Client: The target is a bacterial cupin domain-containing protein: MTSAYMQYPTGLDFCPLLEGLERDHCQCPHWGYVIEGSIRVNYEDGTEEVVGAGEIYYWPSGHTVFVEEAVKMVEFSPHDQMSQVLAHVVGKL

The starting nanobody, numbered sequentially along its chain, is: QVQLVESGGGLVQAGGSLRLSCTASGYILNFYRMAWYRQAPGKERELVAAIYLDGTTDYADSVKGRFTISRDNTKNTVSLQMDSLKPEDTAVYYCNAELSGYNGKMRMYFWGQGTQVTVSS

Backbone model:
Amino acid sequence: MTSAYMQYPTGLDFCPLLEGLERDHCQCPHWGYVIEGSIRVNYEDGTEEVVGAGEIYYWPSGHTVFVEEAVKMVEFSPHDQMSQVLAHVVGKL
Amino acid sequence: QVQLVESGGGLVQAGGSLRLSCTASGYILNFYRMAWYRQAPGKERELVAAIYLDGTTDYADSVKGRFTISRDNTKNTVSLQMDSLKPEDTAVYYCNAELSGYNGKMRMYFWGQGTQVTVSS
């Protein structure tokens, strides 16, 4: 497991950053906690949820995210899957 | 895979030296900032030293002149040379790495598991 602390700005859209991955979504599951702000997750089946400050989340395989209000959050992910997704995302920045 | 692995901790007498090393295994990610933090029993984790991609460094006042941070970007390695060690330096030392994108607005932070440094008087 990899643990990370993230700060993402309002309006950050991961859809273009995830293009080229399997079905253009993050296939790495995430467990986490939002400290501040809010983040919207969209799933391959078209459903969505918003996770706000003080909330725990689990995002299974097949998701994208959009930052509605600048977030501070802690996230745990499988090391190998997260490493691959991170390398892909960084390459698009 | 991306994993921060610390080494170089141990037991040393006061006045001695140790060199800590931390390598990010897996993909080379050119971290914006790599740093060492420490945590002594019963105390909060504190910054010891940081080094940025451009070579800029920052040190806690308590270690200035005694500790030197350096990095090798081709190996994603950060090192901490610790000289003139004192019993007060006894702590678990943690490697930390920061990725930064979108002009510093997107940030991710990763932590190693820690390495024990014990300085006997």
């Amino acid at each position: 497991m990899t643990s990370a602390y993230m700060q993402y700005p309002t309006g950050l859209d991961f859809c273009p950053l995830l293009e080229g991955l399997e079905r253009d979504h993050c296939q790495c599951p995430h467990w986490g906690y939002v400290i501040e702000g809010s983040i919207r997750v969209n799933y391959e089946d078209g459903t969505e949820e918003v996770v706000g400050a003080g909330e725990i989340y689990y995002w299974p395989s097949g998701h994208t995210v959009f930052v509605e209000e600048a977030v501070k959050m802690v996230e745990f992910s499988p090391h190998d899957q997260m490493s691959q997704v991170l390398a892909h995302v960084v390459g698009k920045l | 895979q991306v994993q921060l692995v610390e080494s170089g901790g141990g037991l040393v007498q006061a006045g001695g030296s140790l060199r800590l090393s931390c390598t990010a295994s897996g993909y080379i990610l050119n971290f914006y900032r790599m740093a060492w933090y420490r945590q002594a029993p019963g105390k909060e984790r504190e910054l010891v030293a940081a080094i940025y991609l451009d070579g800029t460094t920052d040190y806690a006042d308590s270690v200035k002149g005694r500790f030197t941070i350096s990095r090798d970007n081709t190996k994603n390695t950060v090192s901490l040379q610790m000289d003139s060690l004192k019993p007060e330096d006894t702590a678990v030392y943690y490697c930390n790495a920061e990725l930064s994108g979108y002009n510093g607005k997107m940030r991710m932070y990763f932590w190693g598991q820690g390495t024990q440094v014990t300085v006997s008087s």

Consultant: Every structure and binding effect discussed here is a computational prediction, with no measurement behind it.

Client: The first trial is M106->H in the binder's CDR3. The methionine rests against the target's Y8, L12, F14 and L93. What happens?

Consultant: Predicted binding goes down sharply, and no reliable pose emerges. Those target residues form a largely hydrophobic patch, which probably suits a flexible, nonpolar methionine better than a rigid, polar histidine ring. The starting design stays as the template, the best design so far.

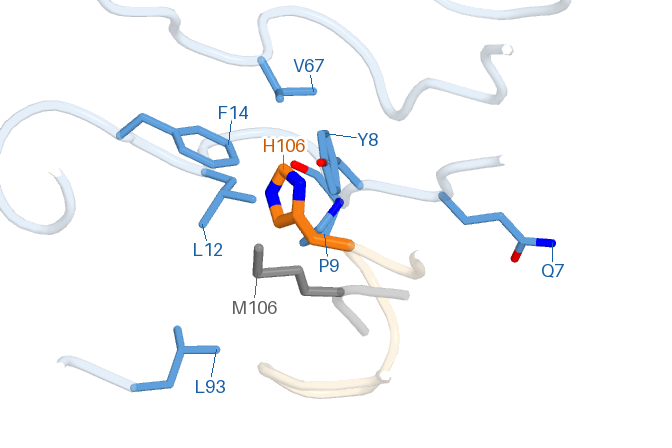
M106->H near the target's Y8, L12, F14 and L93, with the old side chain gray, the new one orange and target residues blue. Throughout, dashed lines are the polar contacts of just the one model drawn; the text goes by what most predictions agree on, which may be fewer bonds.

Client: What about L29->M in CDR1 with Y102->F in CDR3? The leucine touches the target's L86, and the tyrosine its L12.

Consultant: The pair ranks worse, and its placement is uncertain. Both replacements are conservative, but leucine's branched shape or tyrosine's hydroxyl may matter. The trial cannot separate them.

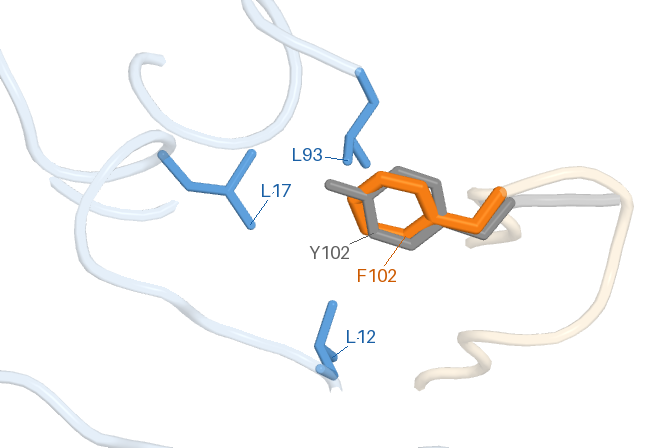
Y102->F with the target's L12, L17 and L93.

Client: Next come L99->Y and K105->L, both in CDR3. L99 meets the target's L86, while K105 lies against its P9.

Consultant: This variant is predicted to bind worse and has no dependable pose. Tyrosine could crowd the target's helix, or leucine could be a poor substitute for lysine's long chain and water-friendly tip.

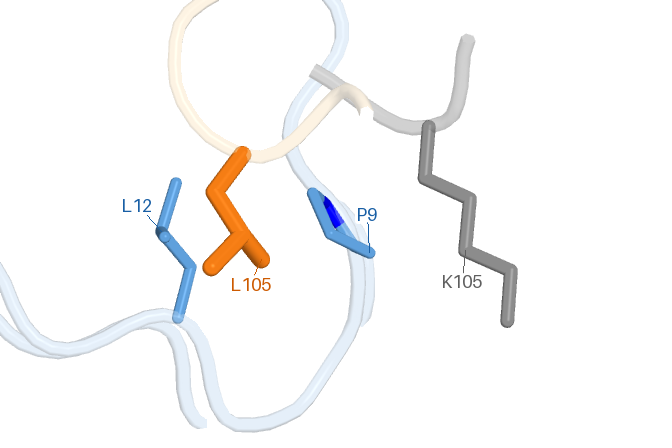
K105->L with the target's P9 and L12.

Client: And N30->K with F31->Y in CDR1? Neither original residue touches the target consistently.

Consultant: The combination is predicted to be advantageous and becomes the template. The new residues make no lasting target contact either, so the contacts don't explain the gain. An indirect effect on the loop is possible.

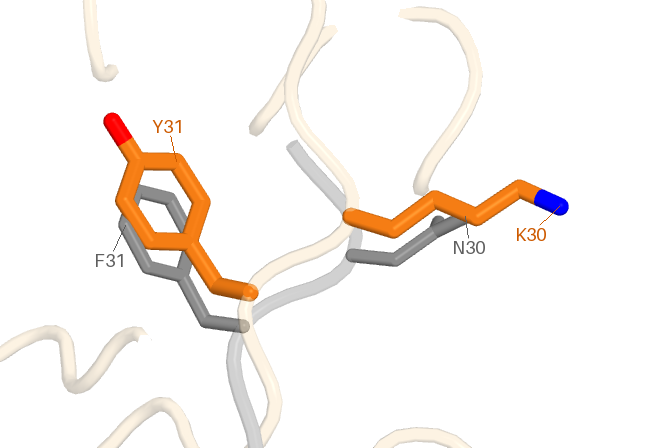
N30->K and F31->Y, with no target residue close enough to be drawn.

Client: On that template, how do G26->N in CDR1 and L99->T fare? The glycine only grazes the target's S83, and the leucine brushes its L86 and V90.

Consultant: They rank far worse, with no trustworthy pose. Such light contacts explain little. Glycine may permit a backbone turn the loop needs, or the smaller, more polar threonine may suit the nonpolar helix face poorly.

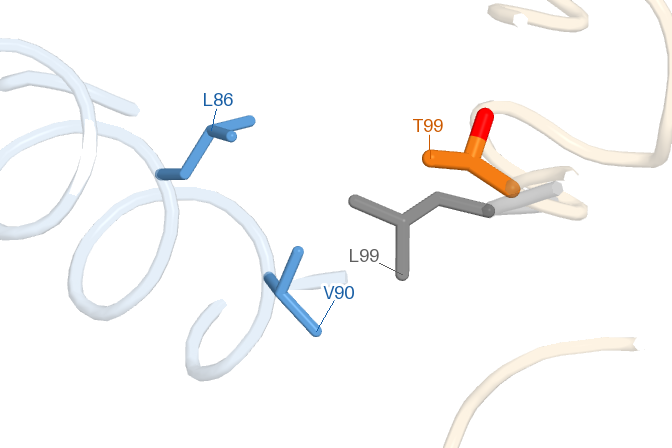
L99->T with the target's L86 and V90.

Client: Consider Y27->F in CDR1 with F110->L in CDR3. Y27 lies along the target's S83, Q84 and A87, with a backbone-mediated hydrogen bond to S83. F110 sits against the target's T2, A4 and L86.

Consultant: Computed binding goes down steeply, and the pose is unresolved. F110 bridges the target's N-terminal strand and a helix, a gap leucine may fill less well. Losing the Y27 hydroxyl could also contribute.

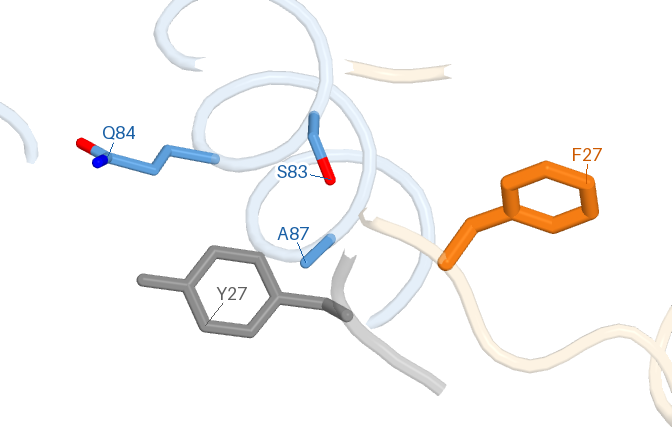
Y27->F with the target's S83, Q84 and A87.

Client: What of Y102->G with F110->V? In this template Y102 has no persistent target contact, while F110 still meets T2, A4 and L86.

Consultant: The prediction is much worse binding, without a settled pose. Valine offers far less surface than the phenyl ring, and glycine may loosen CDR3. Either could be responsible.

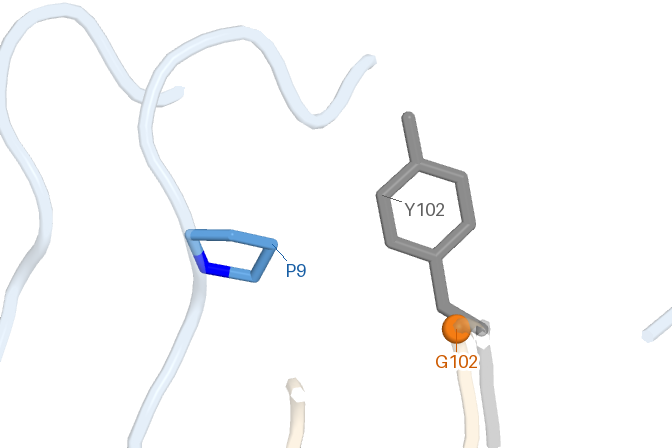
Y102->G with the target's P9.

Client: Another trial joins Y109->F and F110->G. In CDR3, Y109 forms a backbone-to-backbone hydrogen bond with the target's Y5 and rests against that residue. F110 has the same three partners.

Consultant: Together they are predicted to be severely damaging, and the binder cannot be placed reliably. I suspect the glycine, which removes a whole side chain from the interface, whereas position 109 loses only a hydroxyl.

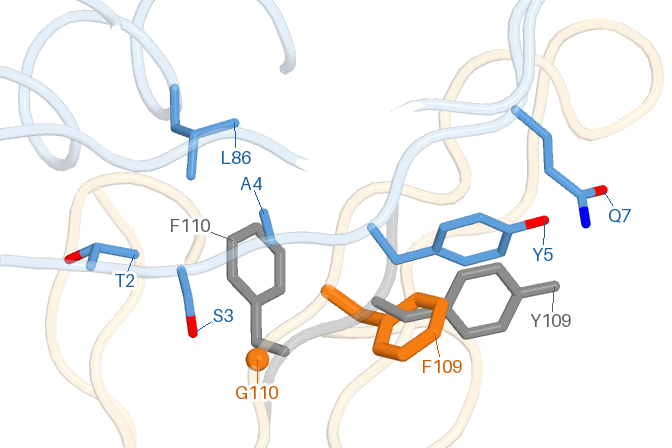
Y109->F and F110->G with the target's T2, A4, Y5, Q7 and L86.

Client: And Y109->F with K105->R? The tyrosine pairs with the target's Y5 as before, and the lysine touches its P9.

Consultant: This ranks better, and both replacements enter the template. The binder's R105 keeps the P9 contact, while F109 keeps the backbone bond and lies against both Y5 and Q7. The binder's L29 also gains contact with the target's V90. Snugger packing may be the reason, though neither replacement can be credited alone. Position 109 evidently can do without its hydroxyl, which points further toward F110->G in the previous trial.

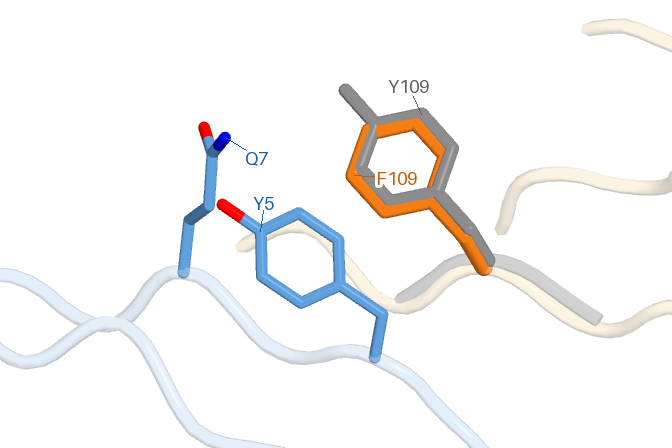
Y109->F with the target's Y5 and Q7.

Client: How about Y27->K with R107->N? Y27 now touches the target's A87. R107, in CDR3, holds the target's Q7 through a backbone-to-backbone hydrogen bond and a second hydrogen bond.

Consultant: Predicted binding goes down heavily, leaving no credible pose. Lysine swaps a flat ring for a charged chain beside the helix, and asparagine may be too short to reproduce arginine's hold on Q7.

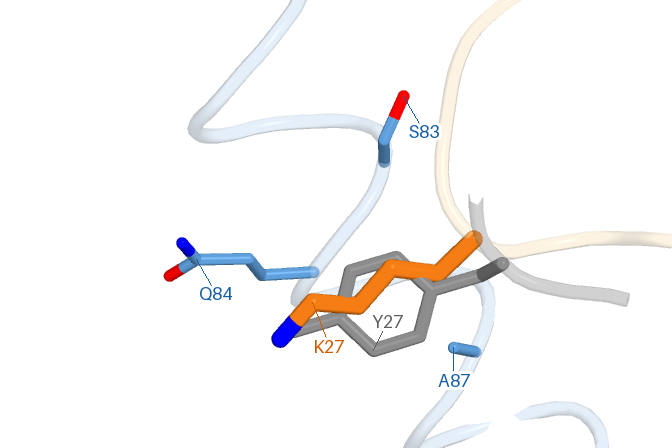
Y27->K with the target's S83, Q84 and A87.

Client: What does R107->T do alone, given the arginine's two bonds to the target's Q7?

Consultant: It ranks far worse. Threonine keeps the backbone bond but loses the second one, and the binder's L29 comes away from V90. New contacts do not compensate: the binder's Q1 and Q3 hydrogen-bond to the target's M1 and H79 respectively, and Y27 reaches S83. The likely lesson is that arginine's long, hydrogen-bonding side chain matters in addition to the backbone pairing.

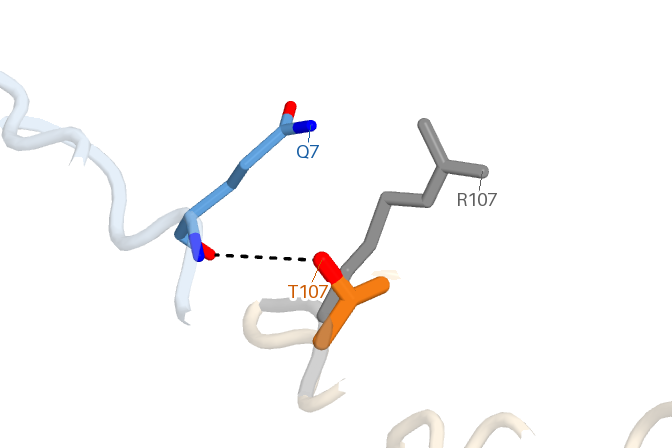
R107->T with the target's Q7.

Client: Then there is Y27->Q with F110->Y. The old residues touch the target's A87 and its T2, A4 and L86, respectively.

Consultant: The variant is predicted to bind much worse, and its pose is unclear. Glutamine gives up the ring at the helix, while tyrosine may push a hydroxyl into a tight, mostly nonpolar space.

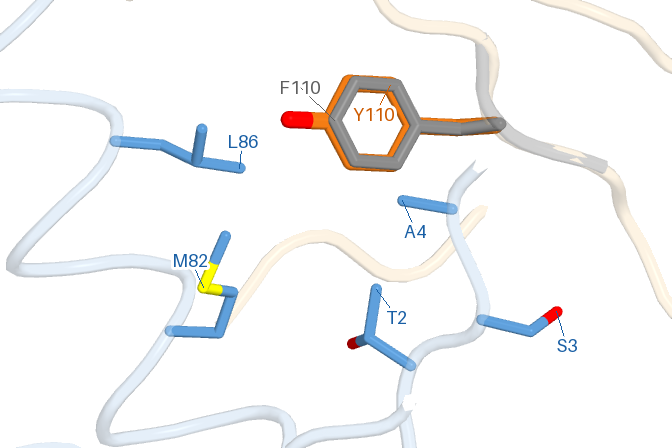
F110->Y with the target's T2, A4, M82 and L86.

Client: Suppose F110->Y comes with Y102->Q instead. Here Y102 rests on the target's L12 and L93, and F110's contacts are unchanged.

Consultant: Computed binding again goes down sharply, with no convincing pose. Glutamine is a polar partner for two leucines, so it may share the blame. Still, every variant that shrinks F110 or adds a hydroxyl to it ranks far worse, suggesting a close fit, although each carries a second replacement.

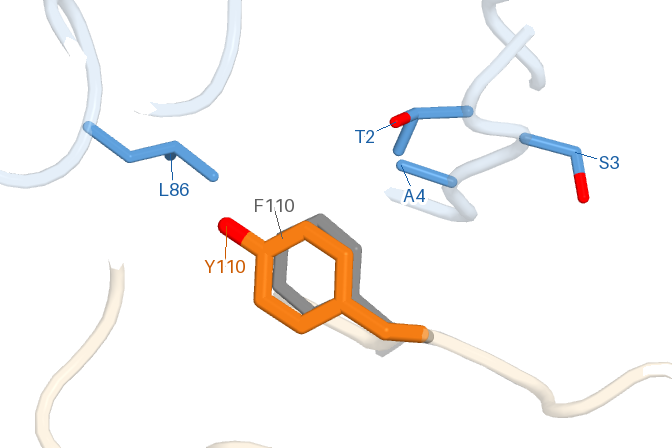
F110->Y with the target's T2, A4 and L86.

Client: What about F109->E by itself? The phenylalanine bonds to the target's Y5 through the backbone and lies against Y5 and Q7.

Consultant: It is predicted to be highly damaging, and no firm pose remains. Tyrosine and phenylalanine both fit here, so the ring is probably what counts. Glutamate replaces that surface with a charge and is less inclined to form a strand.

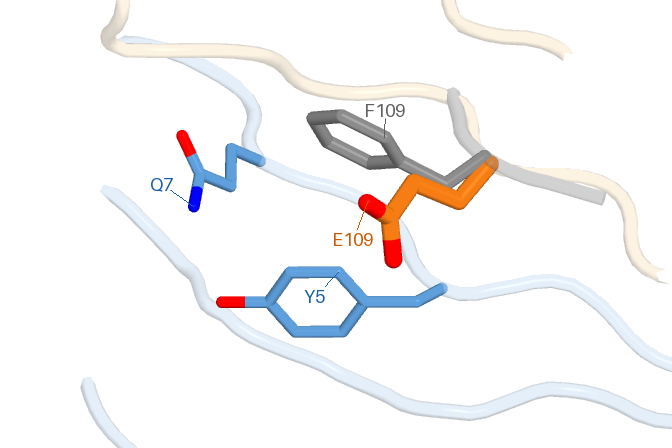
F109->E with the target's Y5 and Q7.

Client: And L53->K in CDR2, where the leucine has no regular contact with the target?

Consultant: Predicted binding goes up, and this becomes the template. The lysine makes no stable target contact either. Elsewhere, the binder's Q1 gains a backbone-to-backbone bond with the target's M1, and Y27 touches S83. Both also appear with R107->T, so they hardly explain the gain. Long-range attraction to this acidic target is one possibility.

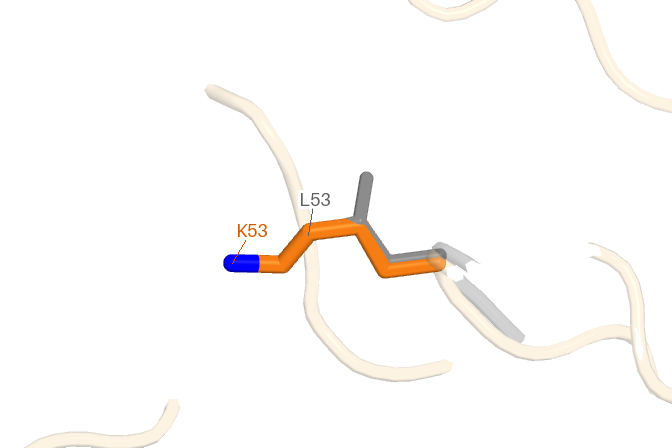
L53->K, with no target residue close enough to be drawn.

Client: How does R105->V with R107->T fare? R105 lies on the target's P9, and R107 has its two bonds to Q7.

Consultant: It ranks far worse. Valine still touches P9, but threonine again keeps only the backbone bond. The binder's F109 loses contact with Q7, while Y27 picks up the target's H79. R107->T is costly alone, so it may account for the drop, leaving valine's effect unknown.

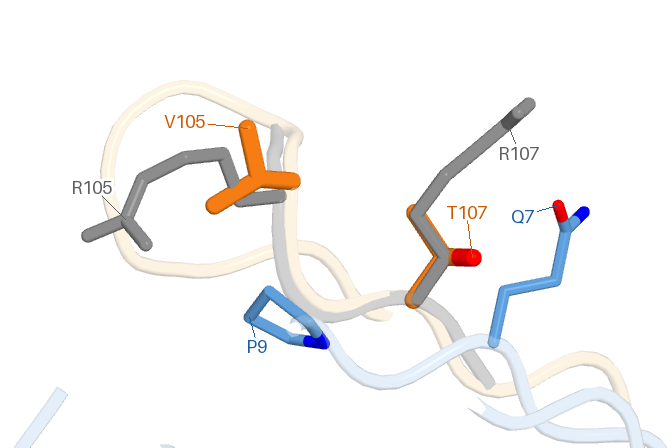
R105->V and R107->T with the target's P9 and Q7.

Client: Which design is best overall?

Consultant: The template carrying N30->K, F31->Y, L53->K, K105->R and Y109->F. It ranks far better than the start, and its modelled interface is moderately confident.

Its sequence is: QVQLVESGGGLVQAGGSLRLSCTASGYILKYYRMAWYRQAPGKERELVAAIYKDGTTDYADSVKGRFTISRDNTKNTVSLQMDSLKPEDTAVYYCNAELSGYNGRMRMFFWGQGTQVTVSS

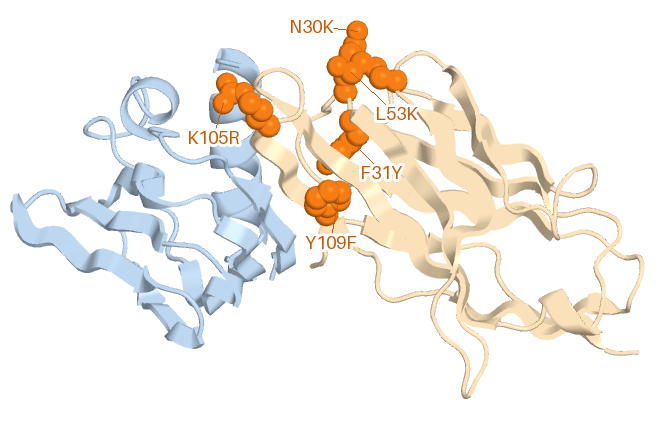
The final complex, with the target pale blue, the binder pale orange and side chains that differ from the start as orange spheres.

Client: So what does this target want from a binder?

Consultant: The predictions favor a CDR3 that pairs with the target's N-terminal strand, with backbone bonds from binder position 107 to Q7 and from 109 to Y5. Single replacements give the clearest guidance on side chains: methionine at 106 for the hydrophobic patch, arginine at 107 for the extra bond to Q7, and an aromatic ring at 109.

Paired replacements suggest, less firmly, keeping phenylalanine at 110 between strand and helix, Y27, L29 and L99 along that helix, Y102 against the target's L12 and L93, and a long basic residue at 105 beside its P9. The binder's M108 touches the target's M6, Y8 and L86 but is untested.

The predictions disfavor histidine at 106, short side chains at 107, a negative charge at 109, and probably a smaller or hydroxylated residue at 110. They favor preserving this core, with gains coming from conservative replacements within it and more polar residues outside the contact surface.